How can a small protein grip a surface where greasy side chains lie among acidic ones, beside a strand whose backbone offers hydrogen bonds? Covering the nonpolar groups is favorable, but stripping water from the polar ones is costly unless they find new partners. This is the problem posed by a STAS domain-containing protein from Umezawaea.

The target, possibly one domain of that protein: MSDVKRGLSPVTMFLDDEAVITVSGALDATTAPDFKRMVTDFFELADRPDTDVLTLDLSSVSACDQAARDLVRYAQSICSDRSMALRVVPSAPVSRALTKH

The starting 94-residue minibinder: SEEEAKRRLDEAIEEYPASGGSEESLRRLLDAYLEYIGRVRSPRLQALAIRNYFFHLLYAPEPVYEEFLGRSRELARRNPEAARSLRVVERRLA

In silico complex, binder last:
Amino acid sequence: MSDVKRGLSPVTMFLDDEAVITVSGALDATTAPDFKRMVTDFFELADRPDTDVLTLDLSSVSACDQAARDLVRYAQSICSDRSMALRVVPSAPVSRALTKH
Amino acid sequence: SEEEAKRRLDEAIEEYPASGGSEESLRRLLDAYLEYIGRVRSPRLQALAIRNYFFHLLYAPEPVYEEFLGRSRELARRNPEAARSLRVVERRLA
């Protein structure tokens, strides 16, 4: 067990025509700024992405609160500015958070 | 060869998260990226590998970052994509 990179999983981009950002662990107010920064850093490094779709893979998020919605909105805003589609792969906790009133 | 470097990179990509992001597995991952970048023939795949390399470097612990900085600068002198990526990393960490 290690404290190295709690809640963070660097993105692996070796997929044809897809960009994938994978997040695991807890997604809450404490970790959400780090995840939003990851999305920003990805696009700063990608400058001109070679794909029309960003996949935000939250399938390994084991616990979350309303910060999941905040992250998805943030990612969607960036994707819309770049004429990209956002695809979200939720876990059960994330699905519940995204559908709450 | 490109094929062998790709195989080693794929193994490192799998091992790194499986280890929970250990420093040792991160070093192997960064090494594997640099080897692949030097051998890959496709400019598109090379640019993707460079972006992934610098993304992991950005999030590396300081000892690992410093260990790889010299090779990263050398790559940046030869490759415009790497030069741009290194500027992003250095700006972010400044």

All structures here are modeled, so every effect on binding is a prediction, not a measurement. Each round alters the best design so far, called the reference, and is judged against it.

What does A49M/R84K do to the starting design? It is predicted to diminish binding and is dropped. Binder Arg84 hydrogen-bonds to the backbone of target Glu44 and Leu45, whereas lysine makes only a salt bridge with target Asp47. The new Met49 merely grazes target Phe14. Arginine's branched hydrogen-bond donor may be missed, though the second change and a shifted pose cloud the cause.

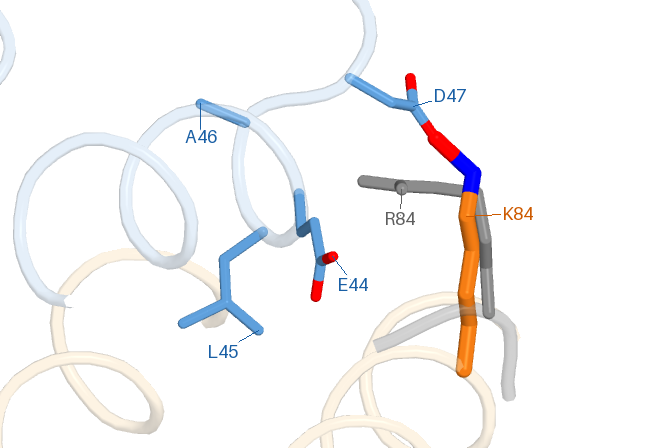
R84K, with the old side chain gray, the new one orange, and target Glu44, Leu45 and Asp47 blue. These views use one predicted model apiece and draw its polar contacts as dashes; some don't hold up in repeat predictions, and the text doesn't count them.

How does Y59E/R92I fare? It is predicted to destabilize the complex severely, so the reference stands. Binder Tyr59 and Arg92 both engage target Asp41, through a hydrogen bond and a salt bridge respectively. The variant cannot be placed reliably, but removing both partners and adding a negative charge near that aspartate is a plausible cause.

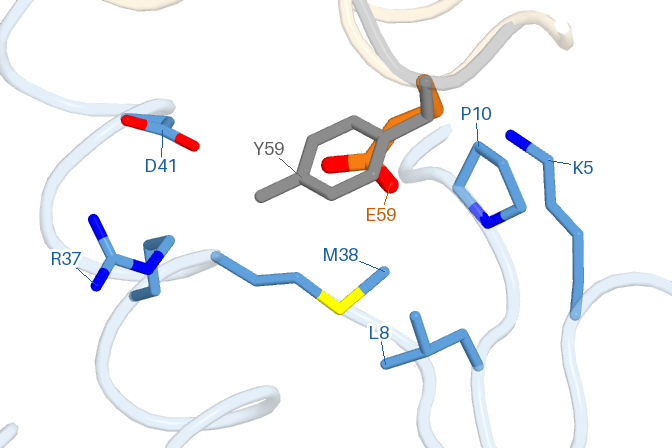
Y59E laid onto the earlier pose, with target Lys5, Met38 and Asp41.

What follows from R51L/S85A? Binding is predicted to get a boost, and this becomes the reference. In a shifted pose, binder Leu51 keeps arginine's contacts with target Leu45 and Ala46 and adds Phe42, suggesting a good nonpolar fit. Binder Ala85, like the serine before it, only skims target Leu45.

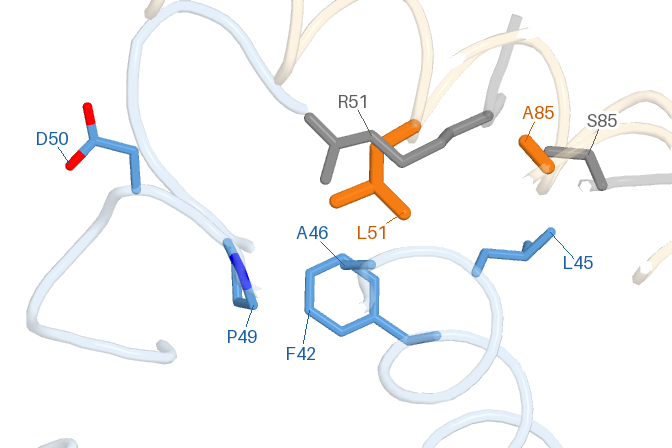
R51L/S85A beside target Phe42, Leu45 and Ala46.

Where does L45F/L48F/L51M lead? Predicted binding hardly moves, and the changes are set aside. Binder Met51 meets the same residues as leucine. Binder Phe48 reaches target Phe14, Asp50 and Thr51, but binder Phe45 finds no steady partner and binder Ile13 leaves target Phe14. Gains and losses may cancel.

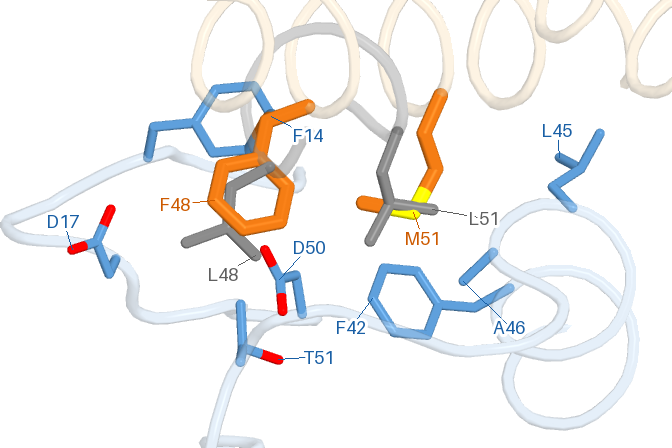
L48F/L51M with target Phe14, Phe42, Leu45, Asp50 and Thr51.

What is the effect of L58V/A85L? The pair is predicted to destabilize the complex and is discarded. Binder Leu85 now rests against target Leu45, but the shorter Val58 gives up leucine's contact with target Asp41. The pose shifts, and binder Leu51 loses target Phe42. These losses apparently outweigh the gain.

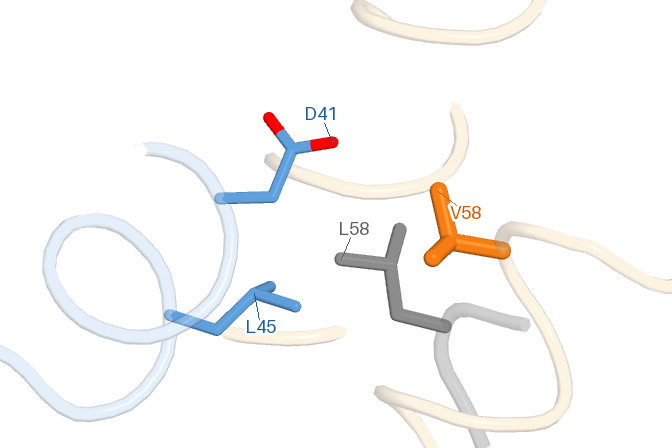
L58V near target Asp41 and Leu45.

What about Y33V/A85I? Predicted stability is about the same, so the reference holds. Binder Ile85 leans on target Leu45, while Val33 loses tyrosine's faint contact with target Met13. Bulk at position 85 seems tolerable, which points toward L58V as the previous round's problem.

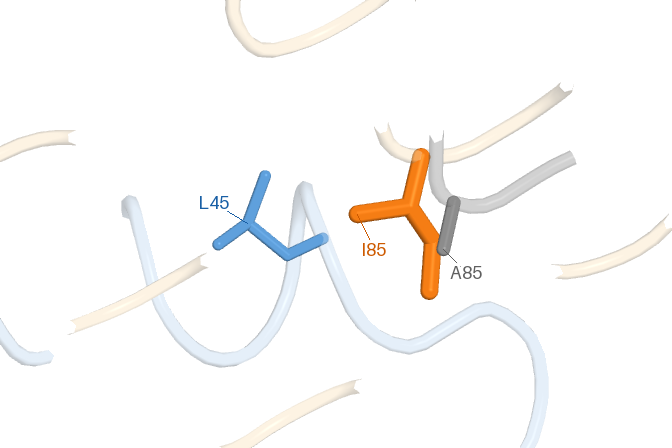
A85I beside target Leu45.

How does the complex respond to L51R/N52H? The changes are predicted to stabilize it, and both are kept. Binder Asn52 only brushes the target strand, but in a shifted pose histidine hydrogen-bonds to target Thr12 and lies against Phe14 and Phe42. The restored binder Arg51 bonds to the backbone of target Phe42 and Arg48, despite the like charge of target Arg82 nearby. Since removing this arginine was part of an earlier gain, its value probably depends on its neighbors and the pose.

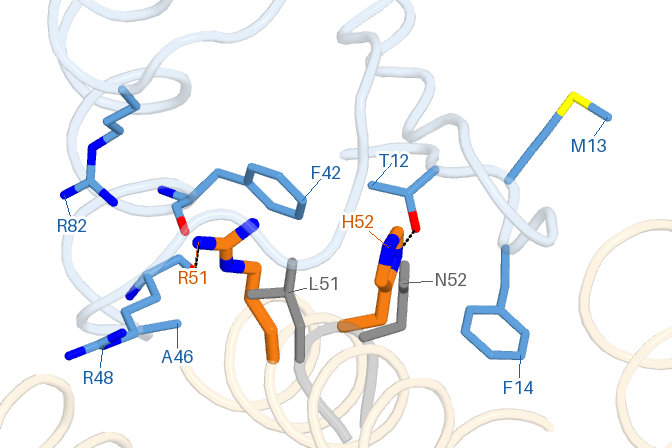
L51R/N52H among target Thr12, Phe14, Phe42, Arg48 and Arg82.

What comes of I13E/L58A? It is predicted to diminish binding sharply and is rejected. Binder Glu13 actually gains a hydrogen bond to the backbone of target Phe14. However, Ala58 loses leucine's contacts with target Lys5 and Asp41, and binder Arg51, His52 and Arg92 also shed contacts. Shortening position 58 is again suspect, though burying glutamate could contribute.

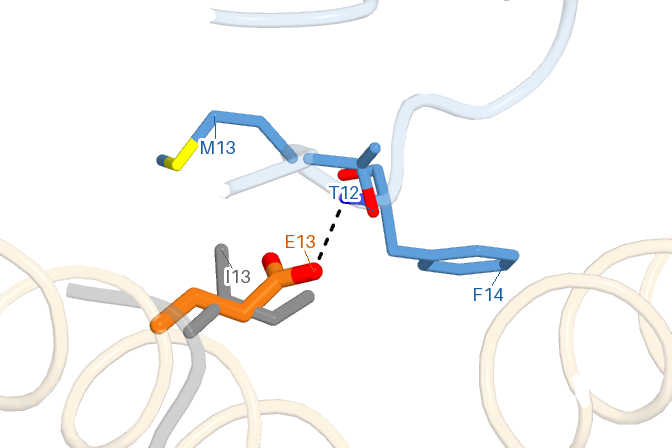
I13E alongside target Thr12, Met13 and Phe14.

What does G21Y do? This single change is predicted to boost binding and joins the reference. The binder's loop glycine has no steady partner, while tyrosine reaches target Ser9. Covering that extra surface probably helps, even as binder Leu9 and Tyr36 lose touch with target Phe14.

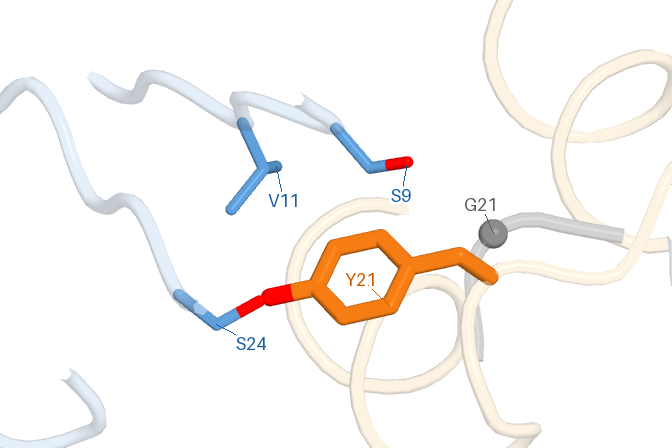
G21Y near target Ser9, Val11 and Ser24.

How does K6R/V88I/L93D compare? It is predicted to stabilize the complex, and all three changes carry forward. Binder Arg6 hydrogen-bonds to the backbone of target Phe14, a residue lysine scarcely reaches. Binder Asp93 turns an idle position into a salt bridge with target Lys5, while Ile88 keeps valine's contact with target Leu45 but not Glu44. The new polar links may explain the gain, but neither is tested alone.

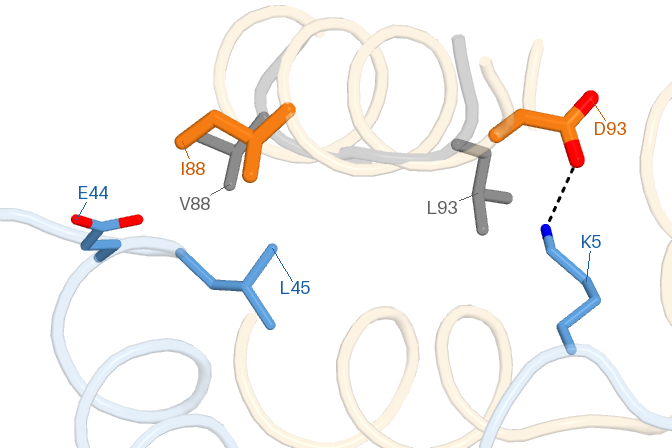
V88I/L93D with target Lys5, Glu44 and Leu45.

What happens with R44K/F55I? Binding is predicted to diminish greatly, leaving the reference in place. Binder Phe55 spans target Pro10, Thr12, Met38, Asp41, Phe42 and Leu45, and isoleucine loses Pro10, Met38 and Phe42. Binder Lys44 trades arginine's bonds to target Asp16 and Asp50 for a salt bridge with Asp17. An underfilled hydrophobic hollow is probably part of the cost.

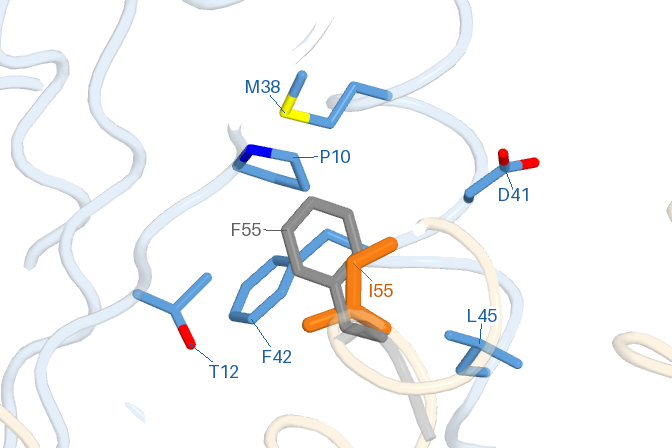
F55I amid target Pro10, Thr12, Met38, Phe42 and Leu45.

And A47M/A49P/F55L? This set is predicted to destabilize the complex heavily and is not kept. Binder Leu55, like isoleucine, misses target Pro10 and Met38, suggesting that the ring's reach matters. Binder Met47 loses alanine's contact with target Pro49, and the binder's own new proline may distort its helix, so the blame cannot be assigned cleanly.

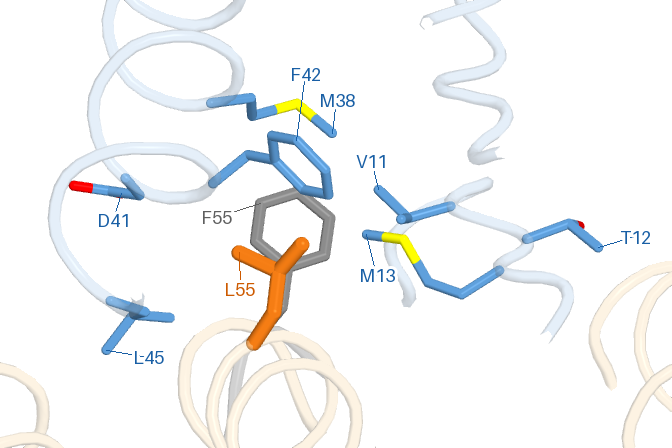
F55L amid target Met13, Met38, Asp41, Phe42 and Leu45.

What does R6K/P17I bring? It is predicted to diminish binding, so neither change stays. Binder Lys6 still touches target Phe14 but lacks arginine's backbone hydrogen bond, while binder Ile17 meets target Val11 as proline does. The missing bond is a reasonable explanation, consistent with the round that introduces Arg6.

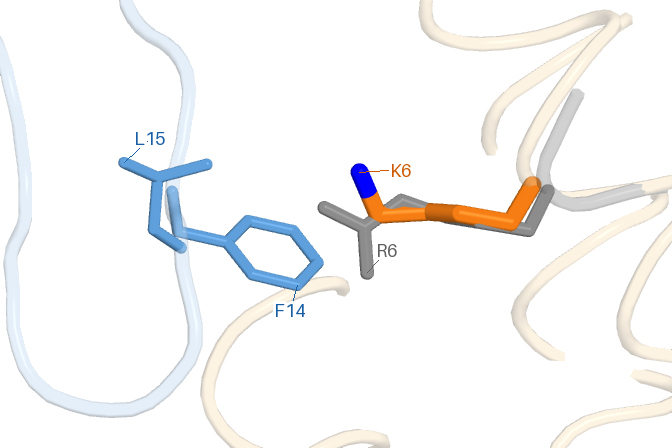
R6K beside target Phe14 and Leu15.

How does R51F/Y59D turn out? A large destabilization is predicted, and the reference remains. No dependable pose emerges, so only the old contacts offer clues. Phenylalanine cannot reproduce binder Arg51's bonds to the target backbone or its salt bridge with target Asp50. Aspartate replaces binder Tyr59's ring with a charge likely to repel target Asp41, echoing Y59E.

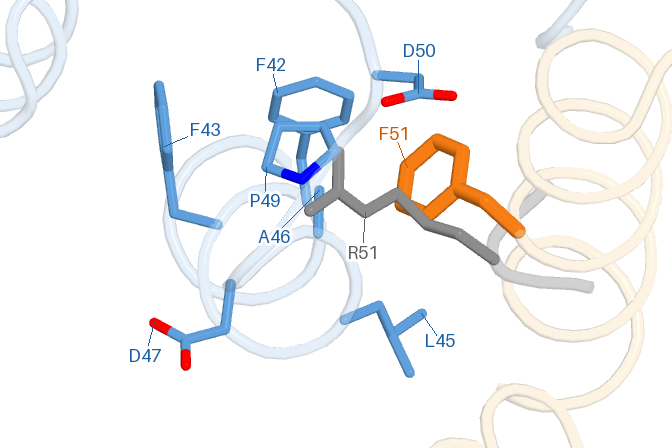
R51F with target Phe42, Ala46, Pro49 and Asp50.

What results from H56R/A60S? The pair is predicted to boost binding and is adopted. Binder His56 contacts target Val11 and Thr12, whereas arginine hydrogen-bonds to target Ser9 and the backbone of Pro10. Binder Tyr16 also bonds to that serine as binder Tyr21 draws away. Binder Ser60 has no lasting contact, so the rearranged hydrogen bonds seem the likelier cause.

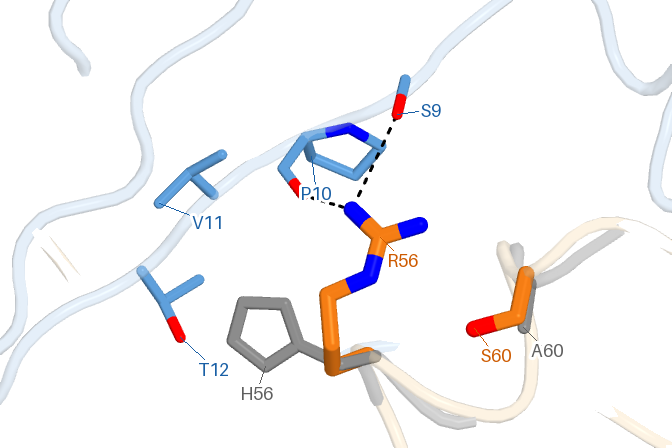
H56R/A60S with target Ser9, Pro10, Val11 and Thr12.

What does Y21D/Y33M/L58A do? It is predicted to diminish binding steeply and is dropped. Binder Asp21 gains a hydrogen bond to target Ser9, and binder position 33 stays peripheral, but Ala58 loses leucine's hold on target Arg6 and Asp41. Every round that shortens binder Leu58 fares worse, implicating it even though it never changes alone.

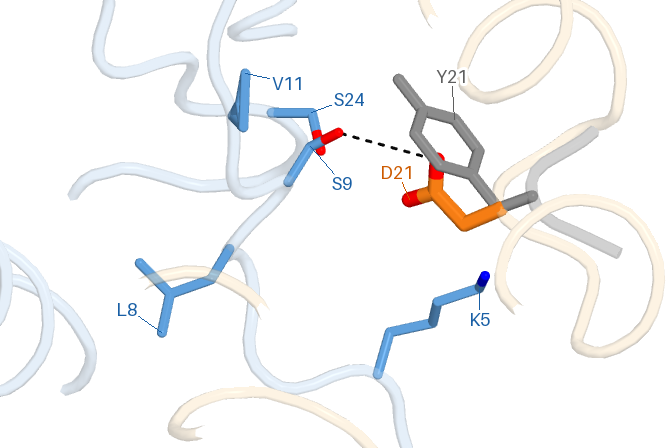
Y21D near target Ser9, Val11 and Ser24.

The best design is therefore the reference reached with H56R/A60S. It carries K6R/G21Y/N52H/H56R/A60S/S85A/V88I/L93D and is predicted to bind far better than the start, with a confidently modeled interface.

Its sequence: SEEEARRRLDEAIEEYPASGYSEESLRRLLDAYLEYIGRVRSPRLQALAIRHYFFRLLYSPEPVYEEFLGRSRELARRNPEAARALRIVERRDA

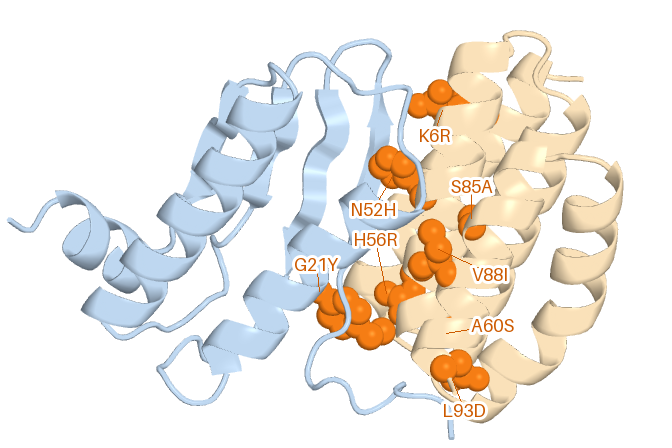
The final complex, with the target pale blue, the binder pale orange, and side chains that differ from the start as orange spheres.

What, then, does this target want? The predictions favor a binder whose third helix carries the interface: aromatic Phe55 across the hydrophobic patch, full-length Leu58 against target Asp41, and Tyr59 offering that aspartate a hydrogen bond, backed by a salt bridge from binder Arg92. They also favor binder His52, a polar ring touching both strand and helix, paired with Arg51.

Around this core, the models prefer long hydrogen-bond donors that reach the target backbone, notably arginines at binder positions 6, 44, 56 and 84. Tyrosine at 21 and aspartate at 93 accompany gains at the rim. The changes to avoid are acids at 59, smaller side chains at 55 or 58, and lysine in place of those arginines, although most are tested in combination and their individual effects remain inferred.